Target, a hemerythrin domain-containing protein from Chitinophagaceae: MKRDEAIAPLSREHHSTLILAQLLKLHAPVYNGLPASVADKITYAREQFNSTIQHHFQQEENMLELTKGINTEMDTLAGEIKNEHRQLTALFNSLDTAADPEKTMDTLANMLQDHIRKEERVLFPLLQQHCTEDQLQQVHKLLH

Starting minibinder, 63 residues: QEEEEFEREAEEKKEAQRALEKAWKKYKETKSKETYDEFIDAYLEFWEEFDGADEFILRIIFN

Predicted structure:
């Protein structure tokens, strides 16, 4: 399904987070131009969270508030997405003090991938299917 | 039957890989928002449909 232009910016931002997730996977190979050591990967992940991903999560939650109340299914999903943002934020913040940082990085990677897949396969299609034109115009203004 | 499906999927993946490589090269040559967005759209489509996207995509961008 083609992404509605109103939400396309959020969908496009997912690529950089997916790149991060792949880097953090257990047994990830060395990539030219990306961090290789555990310490450098943690630094990079924290930088990506602070510079980009935290704001991305906030923009998604702002969108979910604009589209609140369409139906029970979507409101339940919105609660799941917000809860996942809290869990992911906690994982990002725990990287420096993790007892097993490679395992924590791998857990974060898999949760990021699953979270983004839920947004791309479930949330965004439902928004496109059920939002009114006025709601999509408000989302467009929010994200552009 | 299964062998034919494997070959079809392999050809579809190769076509998608070529499209992604082409889109990346176009972005690198033009460095415009339009060609960047086209590459990102191709990236996400490839990621959605094919396993192993991680290593291939990173190789395109970082190698």
């Amino acid at each position: 399904m083609k992404r509605d232009e109103a939400i396309a910016p959020l969908s496009r931002e997912h690529h950089s987070t997916l790149i991060l997730a792949q880097l953090l996977k257990l047994h990830a190979p060395v990539y030219n131009g990306l961090p290789a050591s555990v310490a450098d990967k943690i630094t990079y992940a924290r930088e990506q969270f602070n510079s980009t991903i935290q704001h991305h999560f906030q923009q998604e939650e702002n969108m979910l508030e604009l589209t609140k109340g369409i139906n029970t299914e979507m409101d339940t999903l919105a609660g799941e997405i917000k809860n996942e943002h809290r869990q992911l934020t906690a994982l990002f913040n725990s990287l420096d003090t993790a007892a097993d940082p490679e395992k924590t990085m791998d857990t974060l990677a898999n949760m990021l991938q699953d979270h983004i897949r839920k947004e791309e396969r479930v949330l965004f299609p439902l928004l496109q299917q059920h939002c009114t034109e006025d709601q999509l115009q408000q989302v467009h203004k929010l994200l552009h | 039957q299964e062998e034919e499906e494997f070959e079809r999927e392999a050809e579809e993946k190769k076509e998608a890989q070529r499209a992604l490589e082409k889109a990346w090269k176009k972005y690198k040559e033009t460095k415009s928002k339009e060609t960047y967005d086209e590459f990102i759209d191709a990236y996400l489509e490839f990621w959605e449909e094919f396993d192993g996207a991680d290593e291939f995509i990173l190789r395109i961008i970082f190698n």

The site was a mostly helical surface formed by target residues S11 to Q22 and Q113 to R121, with a loop carrying Y31, N32 and L34 at one edge. The binder's second helix lay across the target's R12, H15 and L18, and its third helix reached toward that loop. All structures and binding effects here were computed by a model, and none was measured. Each round was compared with the parent sequence, meaning the best design up to then.

The first round was L44->N, on the binder's second helix, where leucine rested against target S11. With asparagine in place, the target was predicted to be engaged less well than by the parent sequence. The model could not place this variant with confidence, so any reason is a guess, but a polar amide may be a poor substitute for leucine here.

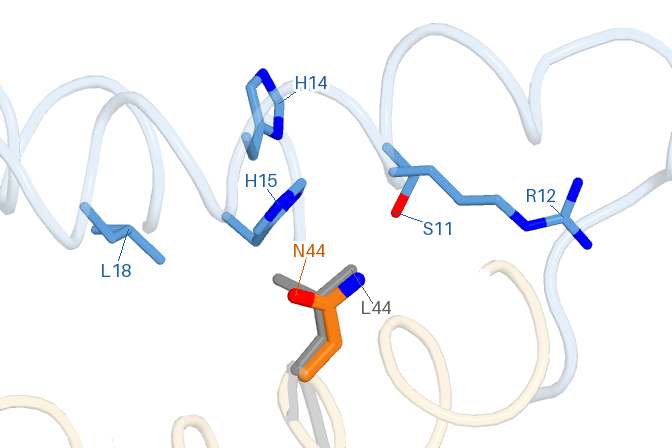
L44->N overlaid on the parent's pose, with the old side chain in gray, the new one in orange and target S11, R12, H14, H15 and L18 in blue. Here and below, any dashes link polar atoms that lie close in one sampled model; the discussion ignores those that don't recur across predictions.

Next came D54->M on the third helix, where aspartate touched only target Q22. The substitution appeared to improve predicted binding greatly. Methionine kept Q22 and added L18 and I19, although binder Y43 lost its contact with L18. A long nonpolar side chain probably covered these two greasy target residues as a short carboxylate could not. This became the parent sequence.

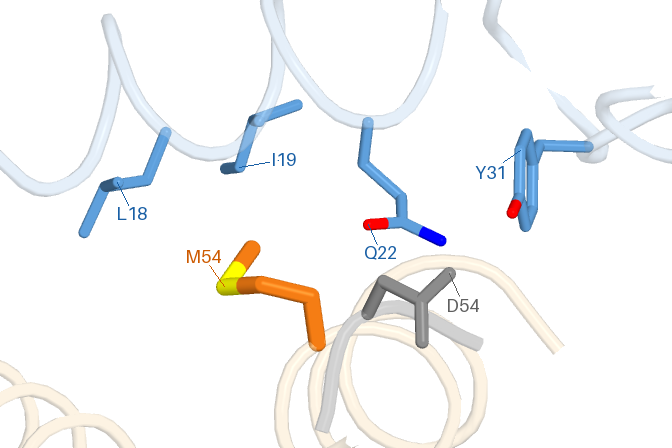
D54->M with target L18, I19, Q22 and Y31.

E45->A changed a second-helix glutamate that had no consistent contact with the target. The computed effect on binding was neutral. Alanine made no steady contact either, which suggests that the position contributed little to the interface. E45 was retained.

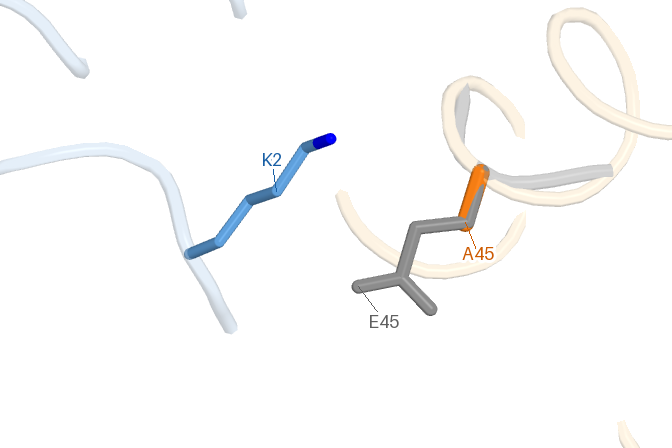
E45->A with target K2.

Consider W47->E, which replaced a second-helix tryptophan lying against target L18, I116, R117 and E120. Predicted binding became much worse, and no reliable pose emerged. Glutamate removed a broad ring from a partly hydrophobic patch, and may also have brought a negative charge close to E120.

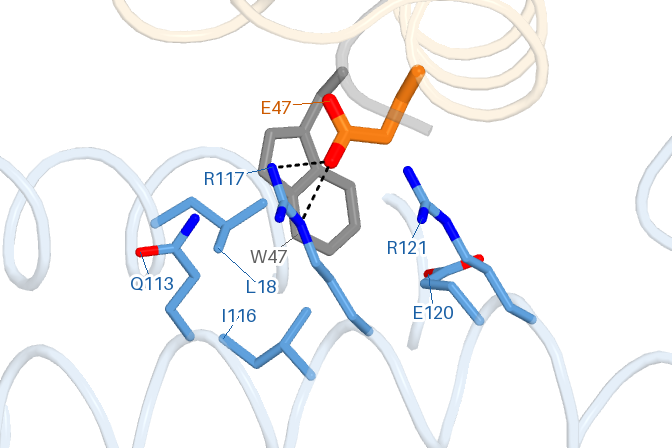
W47->E with target L18, Q113, I116, R117, E120 and R121.

In Y43->K, the outgoing tyrosine, also on the second helix, contacted target H15 and I19 and hydrogen-bonded to the H15 backbone. With lysine there, the target was expected to be held less well. Lysine still touched H15, but the I19 contact and the backbone bond were gone, as was the bond from binder Y36 to H15. Tyrosine likely suited the spot by offering both a flat surface and a well-placed hydroxyl.

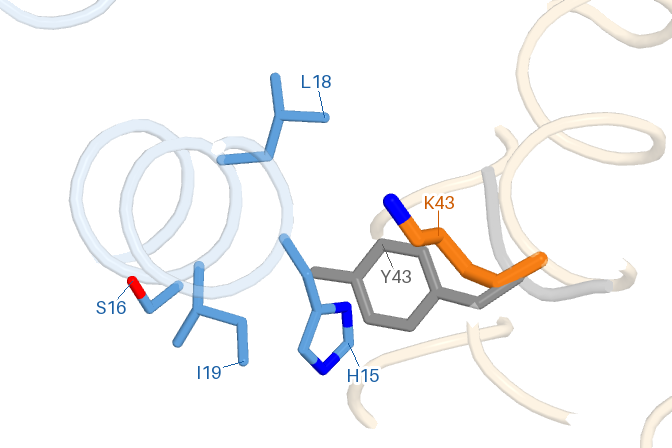
Y43->K with target H15, S16, L18 and I19.

W47->M returned to the tryptophan on target L18, I116, R117 and E120. It appeared to impair modelled binding severely, again leaving the pose uncertain. Since methionine is uncharged and hydrophobic, charge alone seems unlikely to explain the glutamate result. The patch may need the shape and rigidity of a ring.

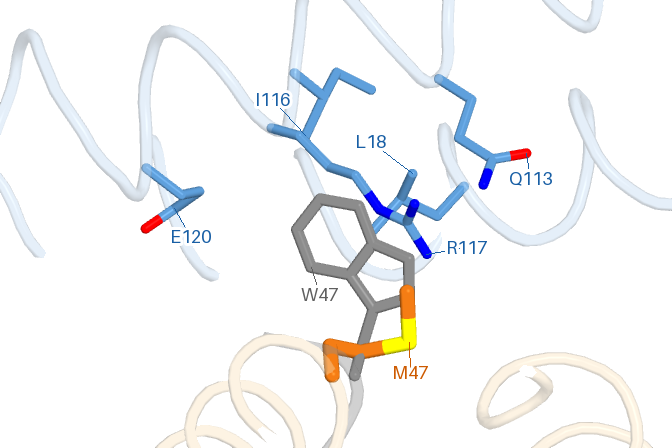
W47->M with target L18, Q113, I116, R117 and E120.

L44->F enlarged a leucine that, in the current parent sequence, only grazed target S11, R12, H14, H15 and L18. The predicted effect was strongly negative. Phenylalanine pressed against S11, H14, L18 and E120, but binder D37 and I40 stopped packing on R12, and Y36 lost its bond to H15. The ring probably shifted the helix despite making more contacts of its own. Taken with the asparagine result, this pointed to a nonpolar residue of moderate size.

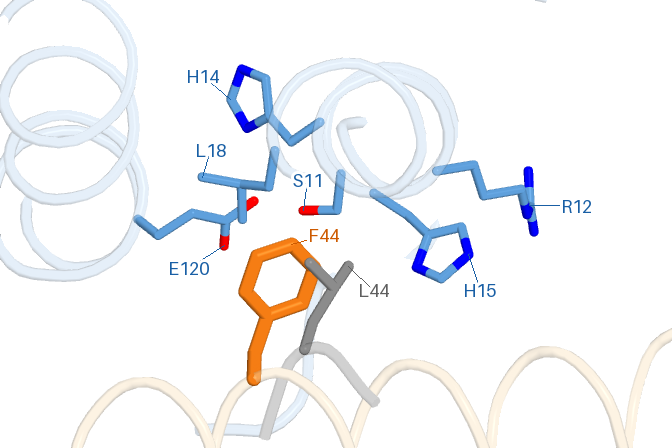
L44->F with target S11, R12, H14, H15, L18 and E120.

Then there was L58->M, at a third-helix leucine nestled against target I19, Q22 and Y31. It tended to improve binding in the model. Methionine had the same three partners, while binder F62 gained a contact with Y31 and W47 gained a backbone hydrogen bond to R117. The unbranched side chain may have let the helices settle more closely. M58 was carried forward alongside M54.

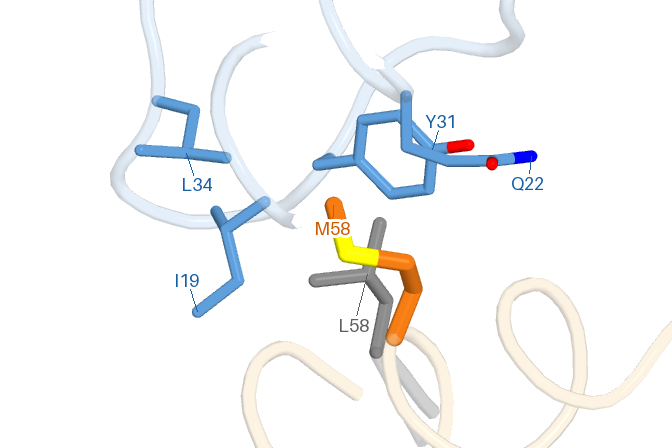
L58->M with target I19, Q22, Y31 and L34.

D37->E lengthened a second-helix aspartate that lay against target R12 and formed a salt bridge with it. With glutamate in place, the target was predicted to be engaged about as well as before. Both interactions survived, presumably because the flexible arginine could meet either acid. The parent sequence kept D37.

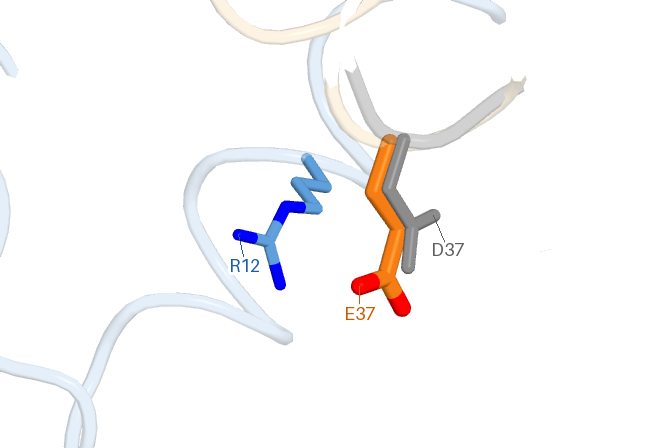
D37->E with target R12.

A19->E altered a first-helix alanine with no regular target contact. It appeared to have essentially no effect on computed binding. The glutamate was likewise away from the target, so its charge probably had little to act on. It was not adopted.

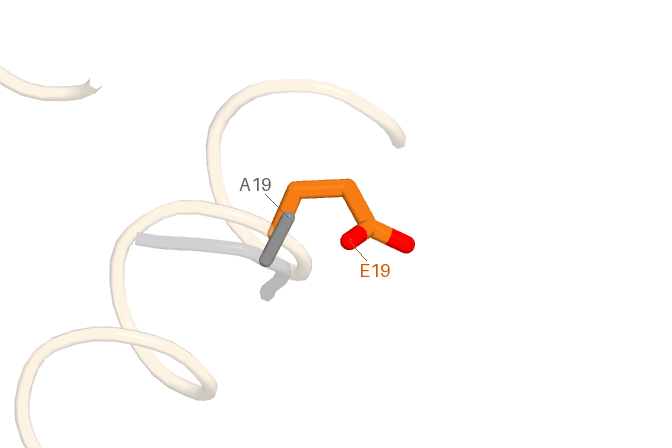
A19->E, with no target residue near enough to draw.

I40->N replaced the second-helix isoleucine that sat against target R12 and H15. The effect on modelled binding was sharply negative. Asparagine stayed on H15 and even hydrogen-bonded to it, but lost R12. Farther along, binder W47 lost its backbone bond to target R117, and E48 lost its salt bridge to the same arginine. One new hydrogen bond apparently could not replace nonpolar packing across both neighbors.

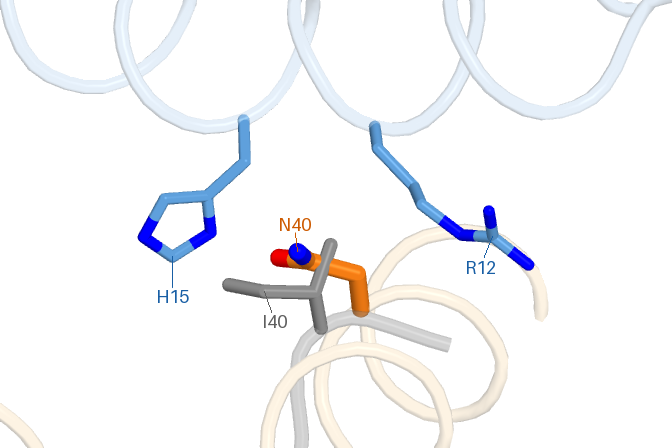
I40->N with target R12 and H15.

Take F62->E, near the end of the third helix, where phenylalanine covered target I19, Y31 and L34. It worsened predicted binding. Glutamate touched Y31 and N32 and bonded to the N32 backbone, but gave up I19 and L34. Leaving those hydrophobic residues uncovered was the likely cost.

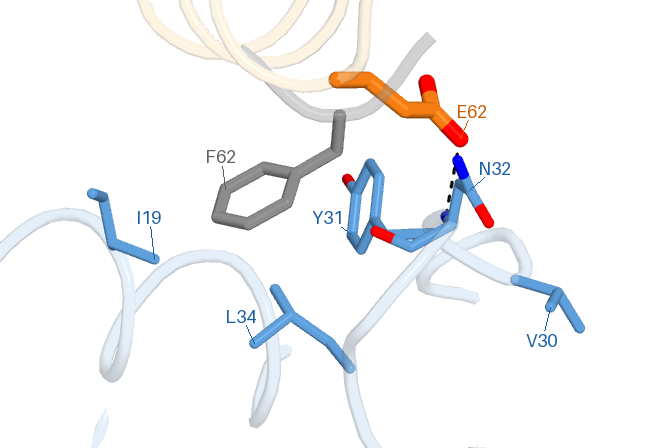
F62->E with target I19, V30, Y31, N32 and L34.

F62->A cut the same ring, with its contacts to I19, Y31 and L34, down to a methyl group. With alanine there, the target was predicted to be bound far less well. Only Y31 packing and a backbone-to-backbone bond with N32 were left at this position. Binder I61 moved onto I19, but evidently did not make up for the missing bulk.

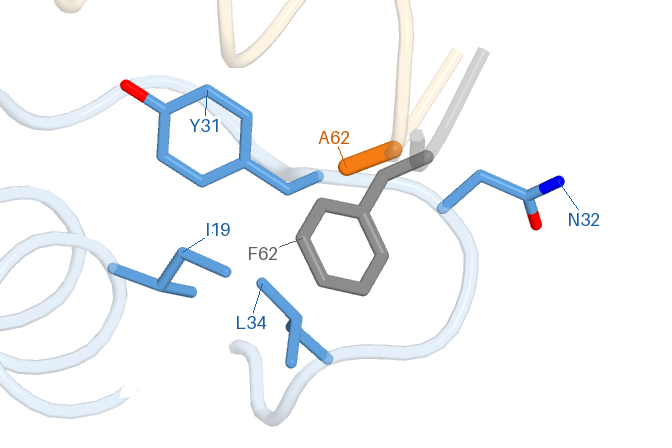
F62->A with target I19, Y31, N32 and L34.

F62->L put an aliphatic side chain in place of the ring on I19, Y31 and L34. It appeared to impair computed binding, though less than alanine had. Leucine kept Y31 and L34 and made a backbone bond to N32, leaving I19 to binder I61. None of the three replacements spanned all of phenylalanine's partners, so reach seemed to matter as well as hydrophobicity. F62 stayed.

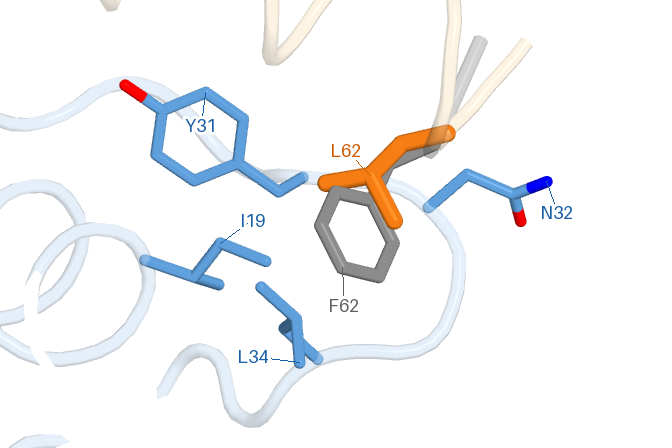
F62->L with target I19, Y31, N32 and L34.

W47->F changed the tryptophan that now contacted target L18, I116, R117 and E120 and had a backbone hydrogen bond to R117. The predicted effect was positive. Phenylalanine exchanged E120 for Q113 and kept the rest. Next door, binder E48 traded its R117 salt bridge for one with target R3 and bonded to the backbone of target M1. The smaller ring plausibly preserved the aromatic face that glutamate and methionine lacked while letting its neighbor rearrange. F47 joined the parent sequence.

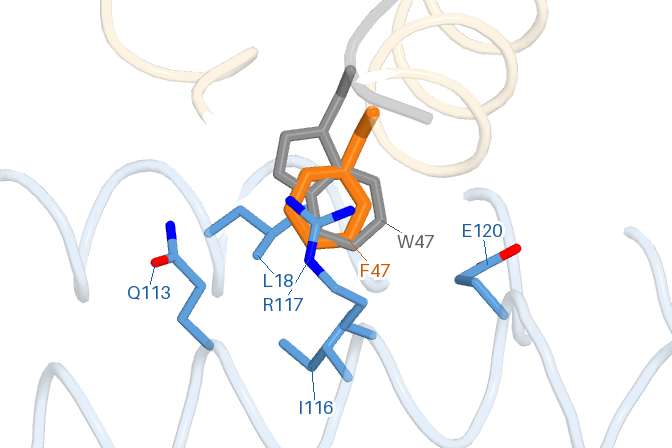
W47->F with target L18, Q113, I116, R117 and E120.

Consider M54->S, which shortened the methionine lying across target L18, I19 and Q22. It weakened binding in the model. Serine hydrogen-bonded to target Q113 but lost all three packing contacts. Like the original aspartate, it was probably too short and polar for the L18 and I19 surface, and M54 was kept.

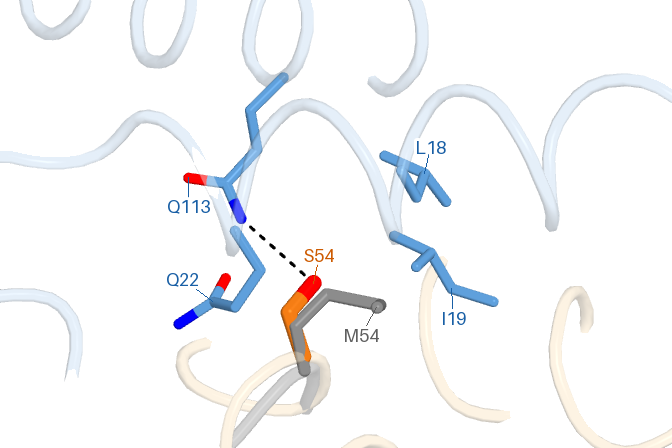
M54->S with target L18, I19, Q22 and Q113.

D37->N removed the charge from an aspartate that by now rested on target R12 without a steady salt bridge. With asparagine in place, the target was expected to be engaged about equally well. The R12 contact remained, suggesting that charge was not essential here. The parent sequence was unchanged.

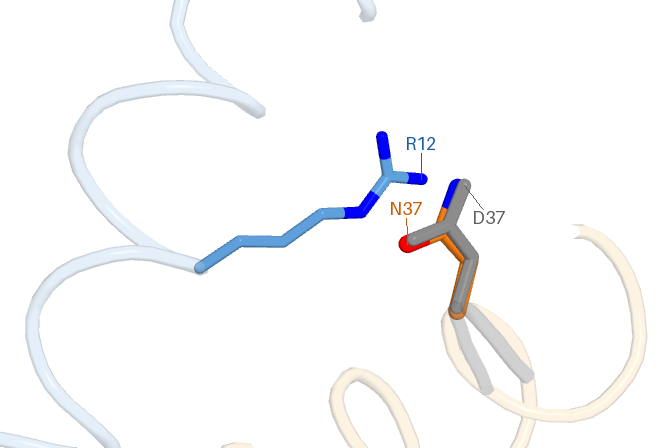
D37->N with target R12.

I61->T altered a third-helix isoleucine that just brushed target I19. It appeared to impair predicted binding greatly. Threonine made no consistent target contact, and on the second helix Y36 lost its bond to H15 while D37 and D41 lost their interactions with R12. The slight contact at 61 does not explain so large a drop. Isoleucine may have helped hold the binder's helices in position.

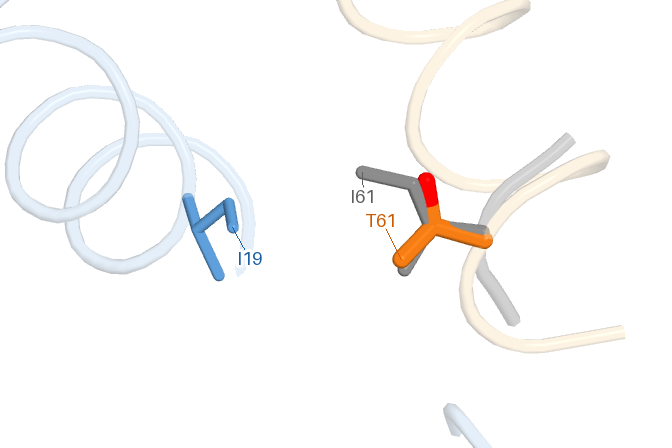
I61->T with target I19.

The best design carried W47->F, D54->M and L58->M. It had a confidently modelled interface and was predicted to bind far better than the starting sequence.

Final sequence: QEEEEFEREAEEKKEAQRALEKAWKKYKETKSKETYDEFIDAYLEFFEEFDGAMEFIMRIIFN

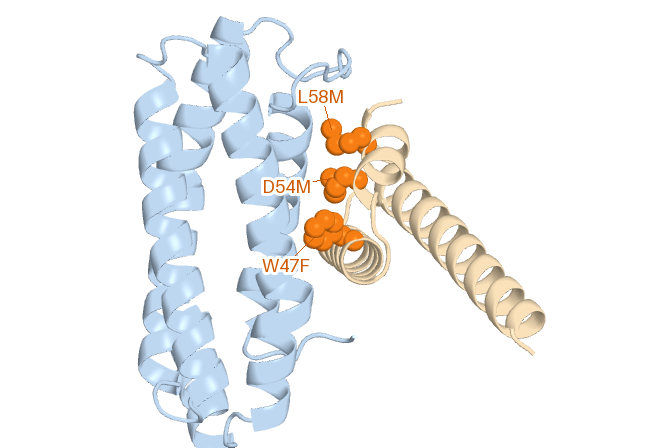
The whole final complex, with the target in pale blue, the binder in pale orange and the side chains that differ from the start as orange spheres.

For this target, the predictions favor a hydrophobic core with polar contacts around it. On the third helix, that means methionine at 54 and 58 to cover target L18, I19, Q22 and Y31, phenylalanine at 62 to span I19, Y31 and L34, and isoleucine kept at 61. On the second helix, they favor an aromatic ring at 47 against target L18, I116 and R117, with phenylalanine ahead of tryptophan, plus I40, Y43 and L44 around target H15.

Acidic binder residues met the target's arginines in the final model, D41 with R12, E48 with R3, and D51 with R117 and R121, though none of these three was substituted. Positions 19, 37 and 45 tolerated what was tried. The predictions argue against extra bulk at 44, loss of the ring at 43, 47 or 62, and trading hydrophobic packing for a polar side chain, even one that gains a hydrogen bond.